# Reading a Nanobody Interface, Substitution by Substitution

The target is a UPF0033 domain-containing protein from Sulfuracidifex, and the binder is a nanobody. Each chain is numbered sequentially from its first residue as shown.

Target sequence: MEEMDLTSLECPGPFMKVATKLMTEKNLELRVMFKDARCRSMILDAAKLIKCEILEDKNENGIFVIAIKKNGSVEDGSQKDIKLGGC

Starting nanobody: QVQLQESGGGLVQPGGSLRLSCAASGFTSEVYLNRWYRQAPGEEREFVAFIFIKYGAPNYADSVKGRFTISRDNGKNTLYLQMNSLKPEDTAVYFCVAASPSRPASWGQGTQVTVSS

All the structures here, and all the effects on binding, are computed predictions; nothing has been measured at the bench.

## F52N/Y55N/P58S

This variant changes three CDR2 positions of the starting design, the first incumbent: F52N, Y55N and P58S. It is predicted to bind more weakly, so the starting design stays. In the incumbent, F52 lies against the target's F15, A46 and L49, while Y55 touches F15 and M42 and hydrogen-bonds to D45. P58 only grazes M16. None of the three new side chains can be placed reliably. A likely reason is that small, polar asparagines cannot replace the hydrophobic cover of two aromatic rings, though the trial cannot separate the three effects.

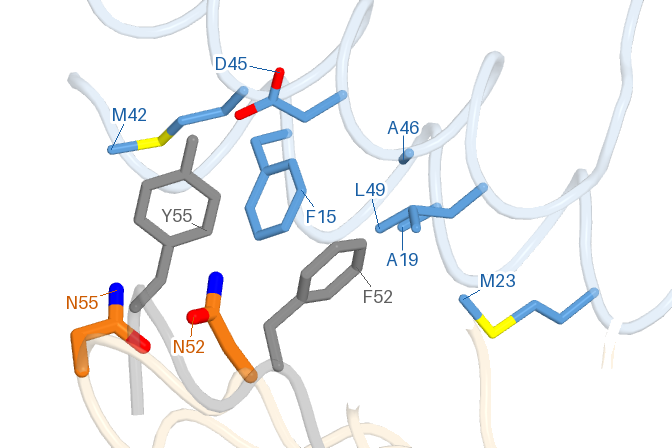
F52N and Y55N, with the variant laid onto the earlier design's pose: old side chains in gray, new ones in orange, and target residues F15, A19, M23, M42, D45, A46 and L49 in blue. The close-ups each come from a single predicted structure, whose polar contacts are dashed; the description keeps to bonds found in a majority of the models.

## Y32F/F50P

Here Y32F in CDR1 is combined with F50P in CDR2. The pair is predicted to be harmful, and the starting design remains the incumbent. Y32 rests on the target's L49, and F50 covers A19, T20 and M23. Neither replacement has a dependable modelled position. Y32F removes only a hydroxyl, whereas F50P removes a whole aromatic ring from a largely hydrophobic patch. The second change looks the more costly, but that is an inference, since the two are tested together.

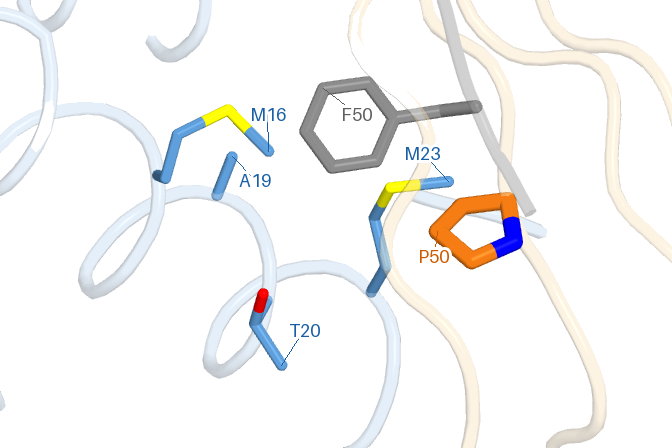
F50P, shown with target residues M16, A19, T20 and M23.

## F50W/P104W

This variant places tryptophan at two positions: F50W in CDR2 and P104W in CDR3. Predicted affinity decreases, and the starting design is kept. F50 sits against the target's A19, T20 and M23, while P104 has no steady contact with the target. Neither tryptophan can be positioned with confidence. Tryptophan is aromatic like phenylalanine but larger, so room may be the difficulty at position 50. The added bulk at 104 could also contribute.

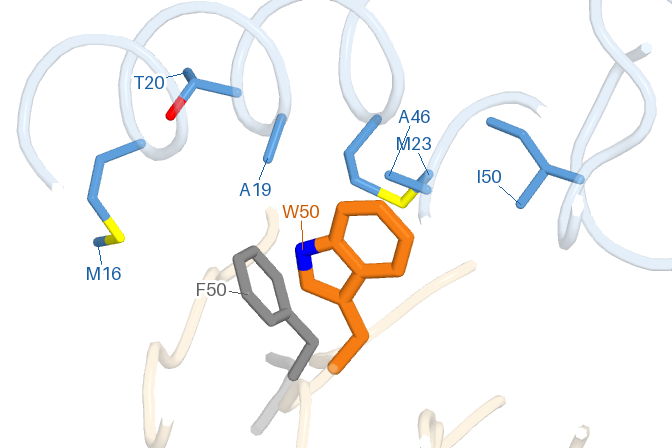
F50W, shown with target residues M16, A19, T20, M23, A46 and I50.

## P58S

A single CDR2 substitution, P58S, is made in the starting design. It is predicted to bind far more tightly, and it becomes the incumbent. The direct contacts hardly account for so large an effect: P58 grazes the target's M16, and S58 does the same. The one recorded gain is elsewhere, where the binder's F52 now also touches D45. Proline is more rigid than serine, so the benefit may come through the shape of the loop rather than through a new contact at position 58.

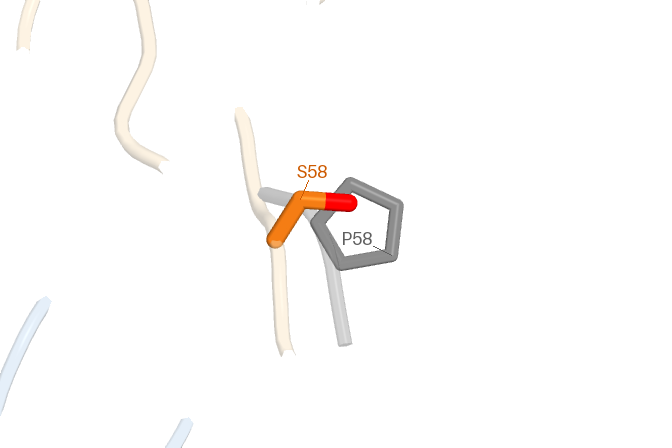
P58S, with no target residue close enough to be drawn.

## N59D/P101I

Two substitutions are added to the P58S incumbent: N59D in CDR2 and P101I in CDR3. Together they are predicted to be harmful, and the incumbent stands. D59 keeps the hydrogen bond that N59 makes to the target's T20 and also lies against M16. I101 still rests on L49, as P101 does, and its backbone gains a hydrogen bond to K51. On contacts alone the variant looks no poorer, so the list does not explain the loss. One possibility is that the negative charge of aspartate is poorly suited to a place beside hydrophobic M16.

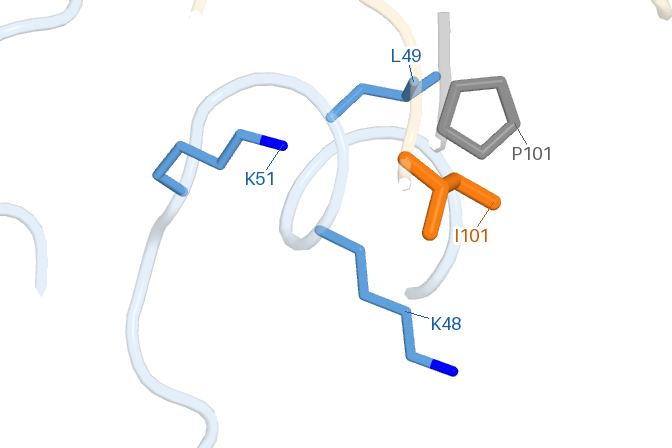
P101I, shown with target residues K48, L49 and K51.

## F50Y/F52L/A99Y

This variant carries F50Y and F52L in CDR2 and A99Y in CDR3. Its predicted affinity decreases sharply, and the P58S design remains the incumbent. Y50 still covers the target's A19, T20 and M23 but gives up F15. L52 keeps F15 yet loses D45, A46 and L49. Y99 holds L49 and adds I50. Leucine is smaller than phenylalanine and has no ring, which may explain the thinner contact at position 52. The gain at 99 does not make up for the whole change.

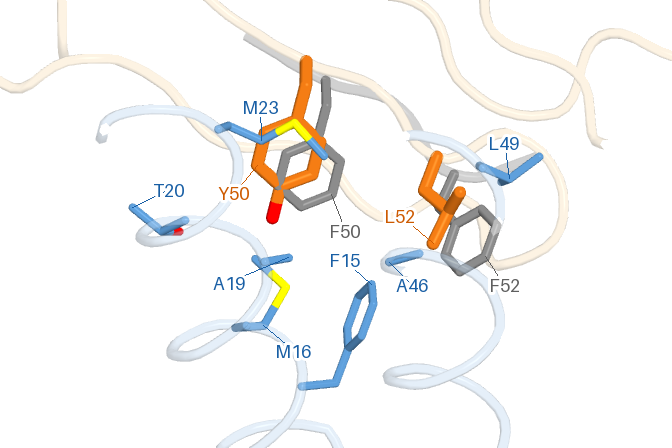
F50Y and F52L, shown with target residues F15, M16, A19, T20, M23, A46 and L49.

## Y32K/A99S

The substitutions are Y32K in CDR1 and A99S in CDR3. The variant is predicted to bind more tightly and becomes the incumbent, carrying S58, K32 and S99. No added contact explains this. K32 stays against the target's L49, as Y32 did, while S99 touches L49 more lightly than A99, and F50 loses its contact with F15. The plainest chemical change is the new positive charge at 32, which may suit a target surface with acidic residues such as E75 and D76. No new salt bridge is modelled, however, and A99S could share the credit.

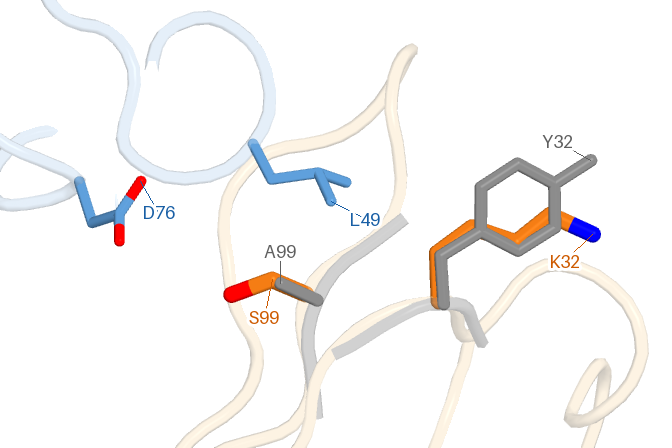
Y32K and A99S, shown with target residues L49 and D76.

## R35Y/S106N

R35Y in CDR1 is joined by S106N in CDR3. Together they are predicted to be very harmful, so the incumbent is unchanged. R35 rests on the target's M23 and forms a salt bridge with E75. Y35 keeps the first contact but, being uncharged, cannot make the second. Position 106 has no steady target contact in either form. The modelled pose also shifts, bringing the binder's R45 against E75. The lost charge pairing is a reasonable explanation, although S106N is not isolated.

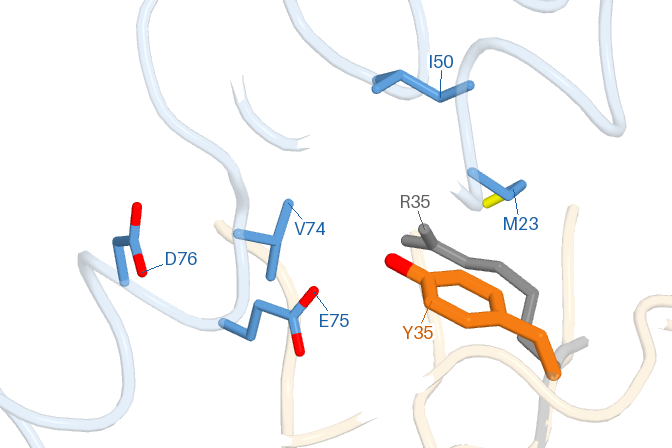
R35Y, shown with target residues M23, I50, V74, E75 and D76.

## F52W/S58T

Two CDR2 substitutions are combined here, F52W and S58T. Predicted affinity decreases, and the incumbent stays. W52 reaches the same target residues as F52: F15, D45, A46 and L49. T58 grazes M16 just as S58 does. Nearby, the binder's F50 gains M16 while F47 loses T24. These contacts do not settle the matter. Both new side chains are larger than the ones they replace, so crowding is a possible cause.

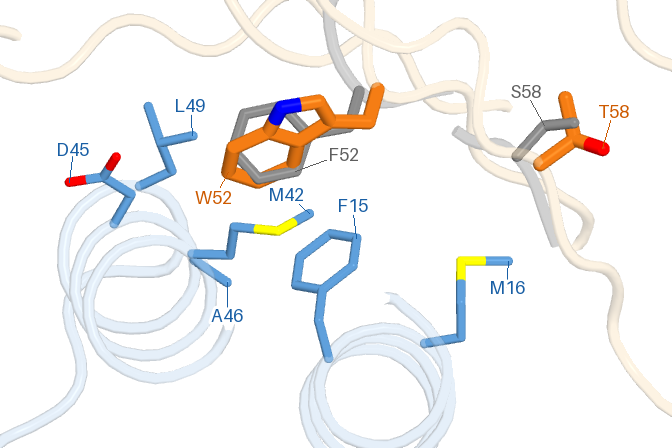
F52W and S58T, shown with target residues F15, M16, M42, D45, A46 and L49.

## A57L/P101F

A57L in CDR2 and P101F in CDR3 are introduced together. The pair is predicted to be helpful, and both substitutions pass into the new incumbent. A57 only skims the target's F15 and M16, whereas L57 sits firmly against P12 and F15. F101 keeps P101's contacts with K48 and L49 and its backbone hydrogen bond to K51, and adds D45. The binder's F50 also regains F15. Larger hydrophobic side chains probably cover more of this surface, but the trial cannot say which one matters more.

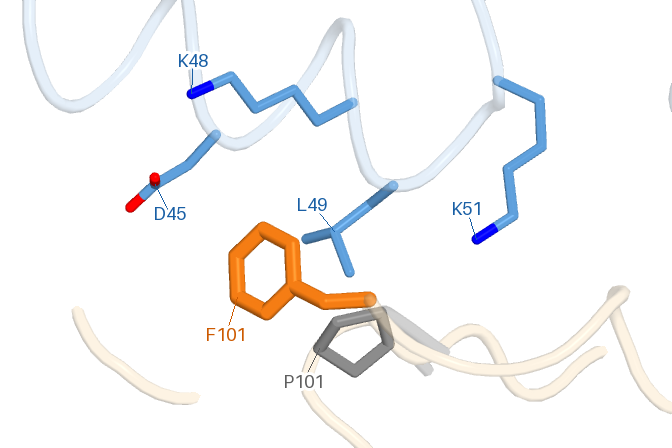
P101F, shown with target residues D45, K48, L49 and K51.

## R35Y/F50T/S100Y

This variant combines R35Y in CDR1, F50T in CDR2 and S100Y in CDR3. It is predicted to bind much more weakly, so the incumbent is retained. R35 touches the target's M23 and forms salt bridges with E75 and D76. F50 covers F15, A19, T20 and M23, and the backbone of S100 hydrogen-bonds to K51. None of the replacements has a reliable modelled placement. Losing a positive charge opposite two acids, along with an aromatic ring over a mostly hydrophobic patch, plausibly accounts for much of the damage.

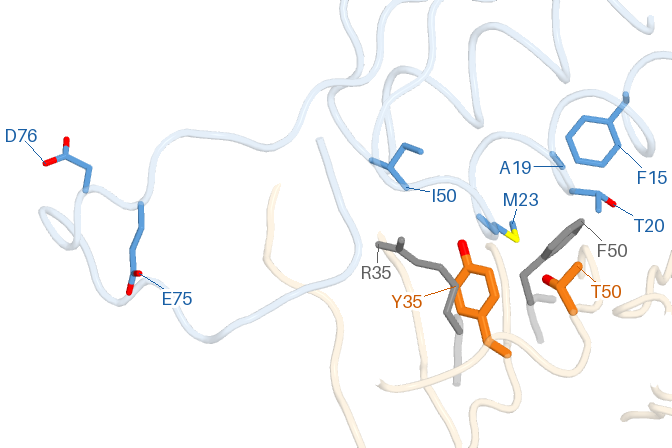
R35Y and F50T, shown with target residues F15, A19, T20, M23, I50, E75 and D76.

## F52Q

One CDR2 residue changes: F52Q. On its own it is predicted to be very harmful, and the incumbent remains. F52 lies against the target's F15, D45 and L49; Q52 keeps only F15. Some contacts appear elsewhere: F50 reaches L49, K54 forms a salt bridge with D45, and N59 hydrogen-bonds to the backbone of M16. Against that, K32 loses L49, and L33 loses both M23 and L49. Glutamine is polar and lacks an aromatic ring, so weaker hydrophobic cover is the likely cost.

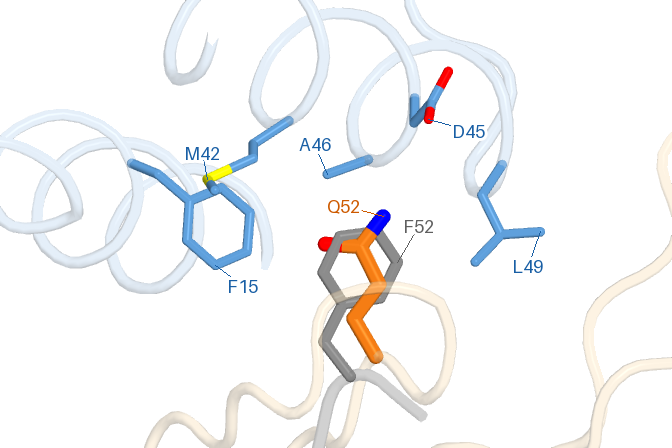
F52Q, shown with target residues F15, M42, D45, A46 and L49.

## F52Q/S100A

F52Q is now paired with S100A in CDR3. The variant is predicted to bind far more weakly, and the incumbent does not change. Neither Q52 nor A100 can be placed with confidence, so the incumbent's contacts from F52 to the target's F15, D45 and L49 are no longer supported. The same holds for the hydrogen bond from the backbone of S100 to K51. Alanine still has a backbone able to hydrogen-bond, so the polar replacement for F52 is the more natural suspect.

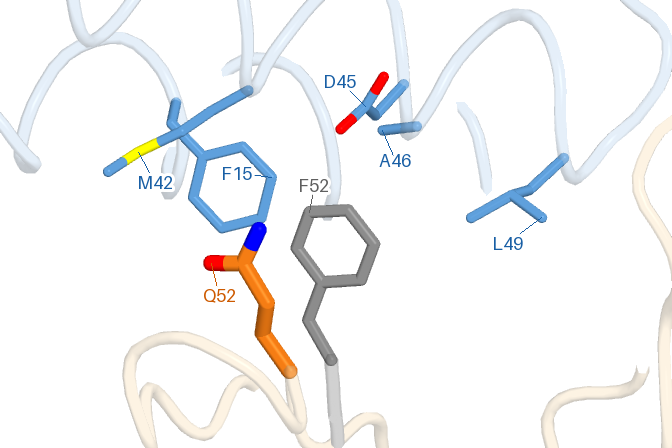
F52Q, with the variant laid onto the earlier design's pose and target residues F15, M42, D45, A46 and L49.

## N34M/F52Q/K54D

Three substitutions are made together: N34M in CDR1, with F52Q and K54D in CDR2. Predicted affinity increases, and all three enter the new incumbent. The contacts do not show why. Position 34 has no steady target contact before or after. Q52 keeps the target's F15 but gives up D45 and L49, D54 loses K54's light touch on D45, and F50 loses T20. Since F52Q alone is predicted to be harmful in this same background, N34M, K54D or both must offset its cost in the model. Which one does so remains open.

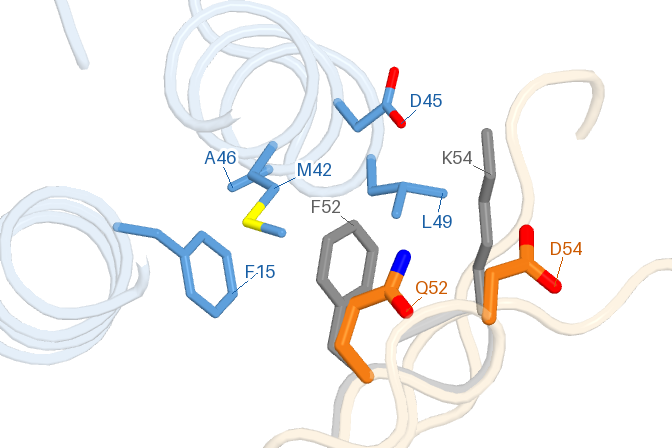
F52Q and K54D, shown with target residues F15, M42, D45, A46 and L49.

## N59Y/R103W

N59Y in CDR2 is tested with R103W in CDR3. The pair is predicted to be very harmful, leaving the incumbent in place. N59 rests on the target's M16 and hydrogen-bonds to T20. Y59 lies against both residues but no longer makes that hydrogen bond. W103 retains the backbone hydrogen bond to K51 that R103 makes. The lost polar contact and the extra bulk at 59 may both count, while the exchange of a charged arginine for a large aromatic at 103 cannot be ruled out.

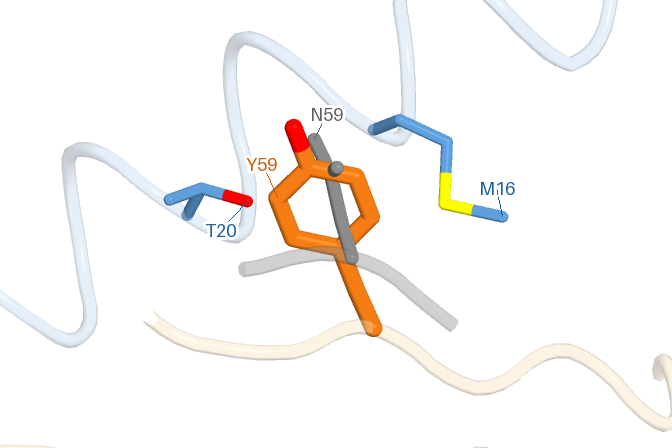
N59Y, shown with target residues M16 and T20.

## L33D/F101H

L33D in CDR1 is combined with F101H in CDR3. Predicted affinity falls steeply, and the incumbent is kept. L33 nestles against the target's M23 and L49, while F101 covers D45, K48 and L49 and hydrogen-bonds to K51 through its backbone. Neither new residue has a trustworthy modelled position. Aspartate puts a negative charge where a hydrophobic side chain met hydrophobic neighbours, a probable source of trouble. Histidine, more polar than phenylalanine, may add to it.

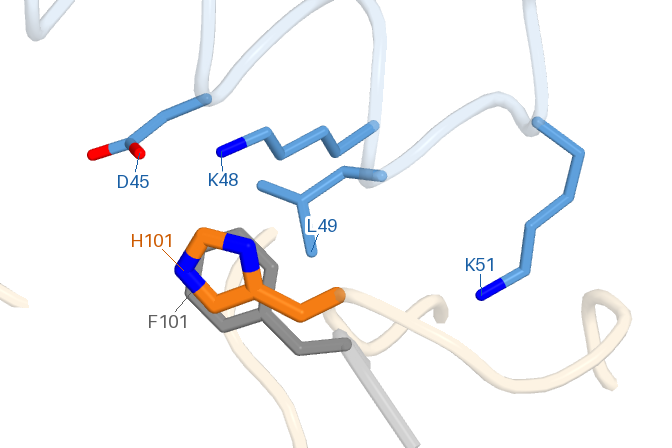
F101H, with the variant laid onto the earlier design's pose and target residues D45, K48, L49 and K51.

## The final design

The overall best is the N34M/F52Q/K54D variant, which also carries P58S, Y32K, A99S, A57L and P101F from earlier incumbents. It is predicted to bind far more tightly than the starting design.

Final nanobody: QVQLQESGGGLVQPGGSLRLSCAASGFTSEVKLMRWYRQAPGEEREFVAFIQIDYGLSNYADSVKGRFTISRDNGKNTLYLQMNSLKPEDTAVYFCVASSFSRPASWGQGTQVTVSS

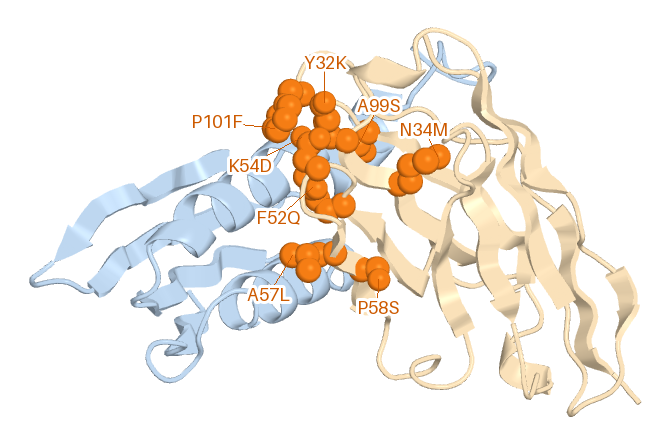
The whole final complex, with the target in pale blue, the binder in pale orange, and the side chains that differ from the start as orange spheres.

## What this target wants from a binder

The predictions favor a hydrophobic core with polar and charged contacts around it. At 50, phenylalanine facing the target's F15, A19 and M23 is the best choice seen: proline, tryptophan, tyrosine and threonine all appear in weaker variants, though never alone. Leucine at 33 suits M23 and L49, and aspartate there is a poor prospect. Leucine at 57 and phenylalanine at 101 arrive together in a favorable variant, so they are best kept as a pair.

R35 should stay positively charged to meet E75; both variants with tyrosine there fare much worse. N59 supplies a hydrogen bond to T20, and neither aspartate nor tyrosine improves on it in the combinations tried. Y55, which hydrogen-bonds to D45, is also worth keeping, on thinner evidence.

Position 52 depends on its surroundings. Glutamine is harmful alone but acceptable alongside M34 and D54, so it should not be copied without them. Serine at 58 has the clearest support, having been tested alone, even though its contacts do not explain the benefit. Lysine at 32 and serine at 99 are favored only as a pair.

Above all, avoid trading hydrophobic cover for small or charged groups, removing the charge at 35, or assuming that a bigger side chain or a longer contact list means tighter predicted binding.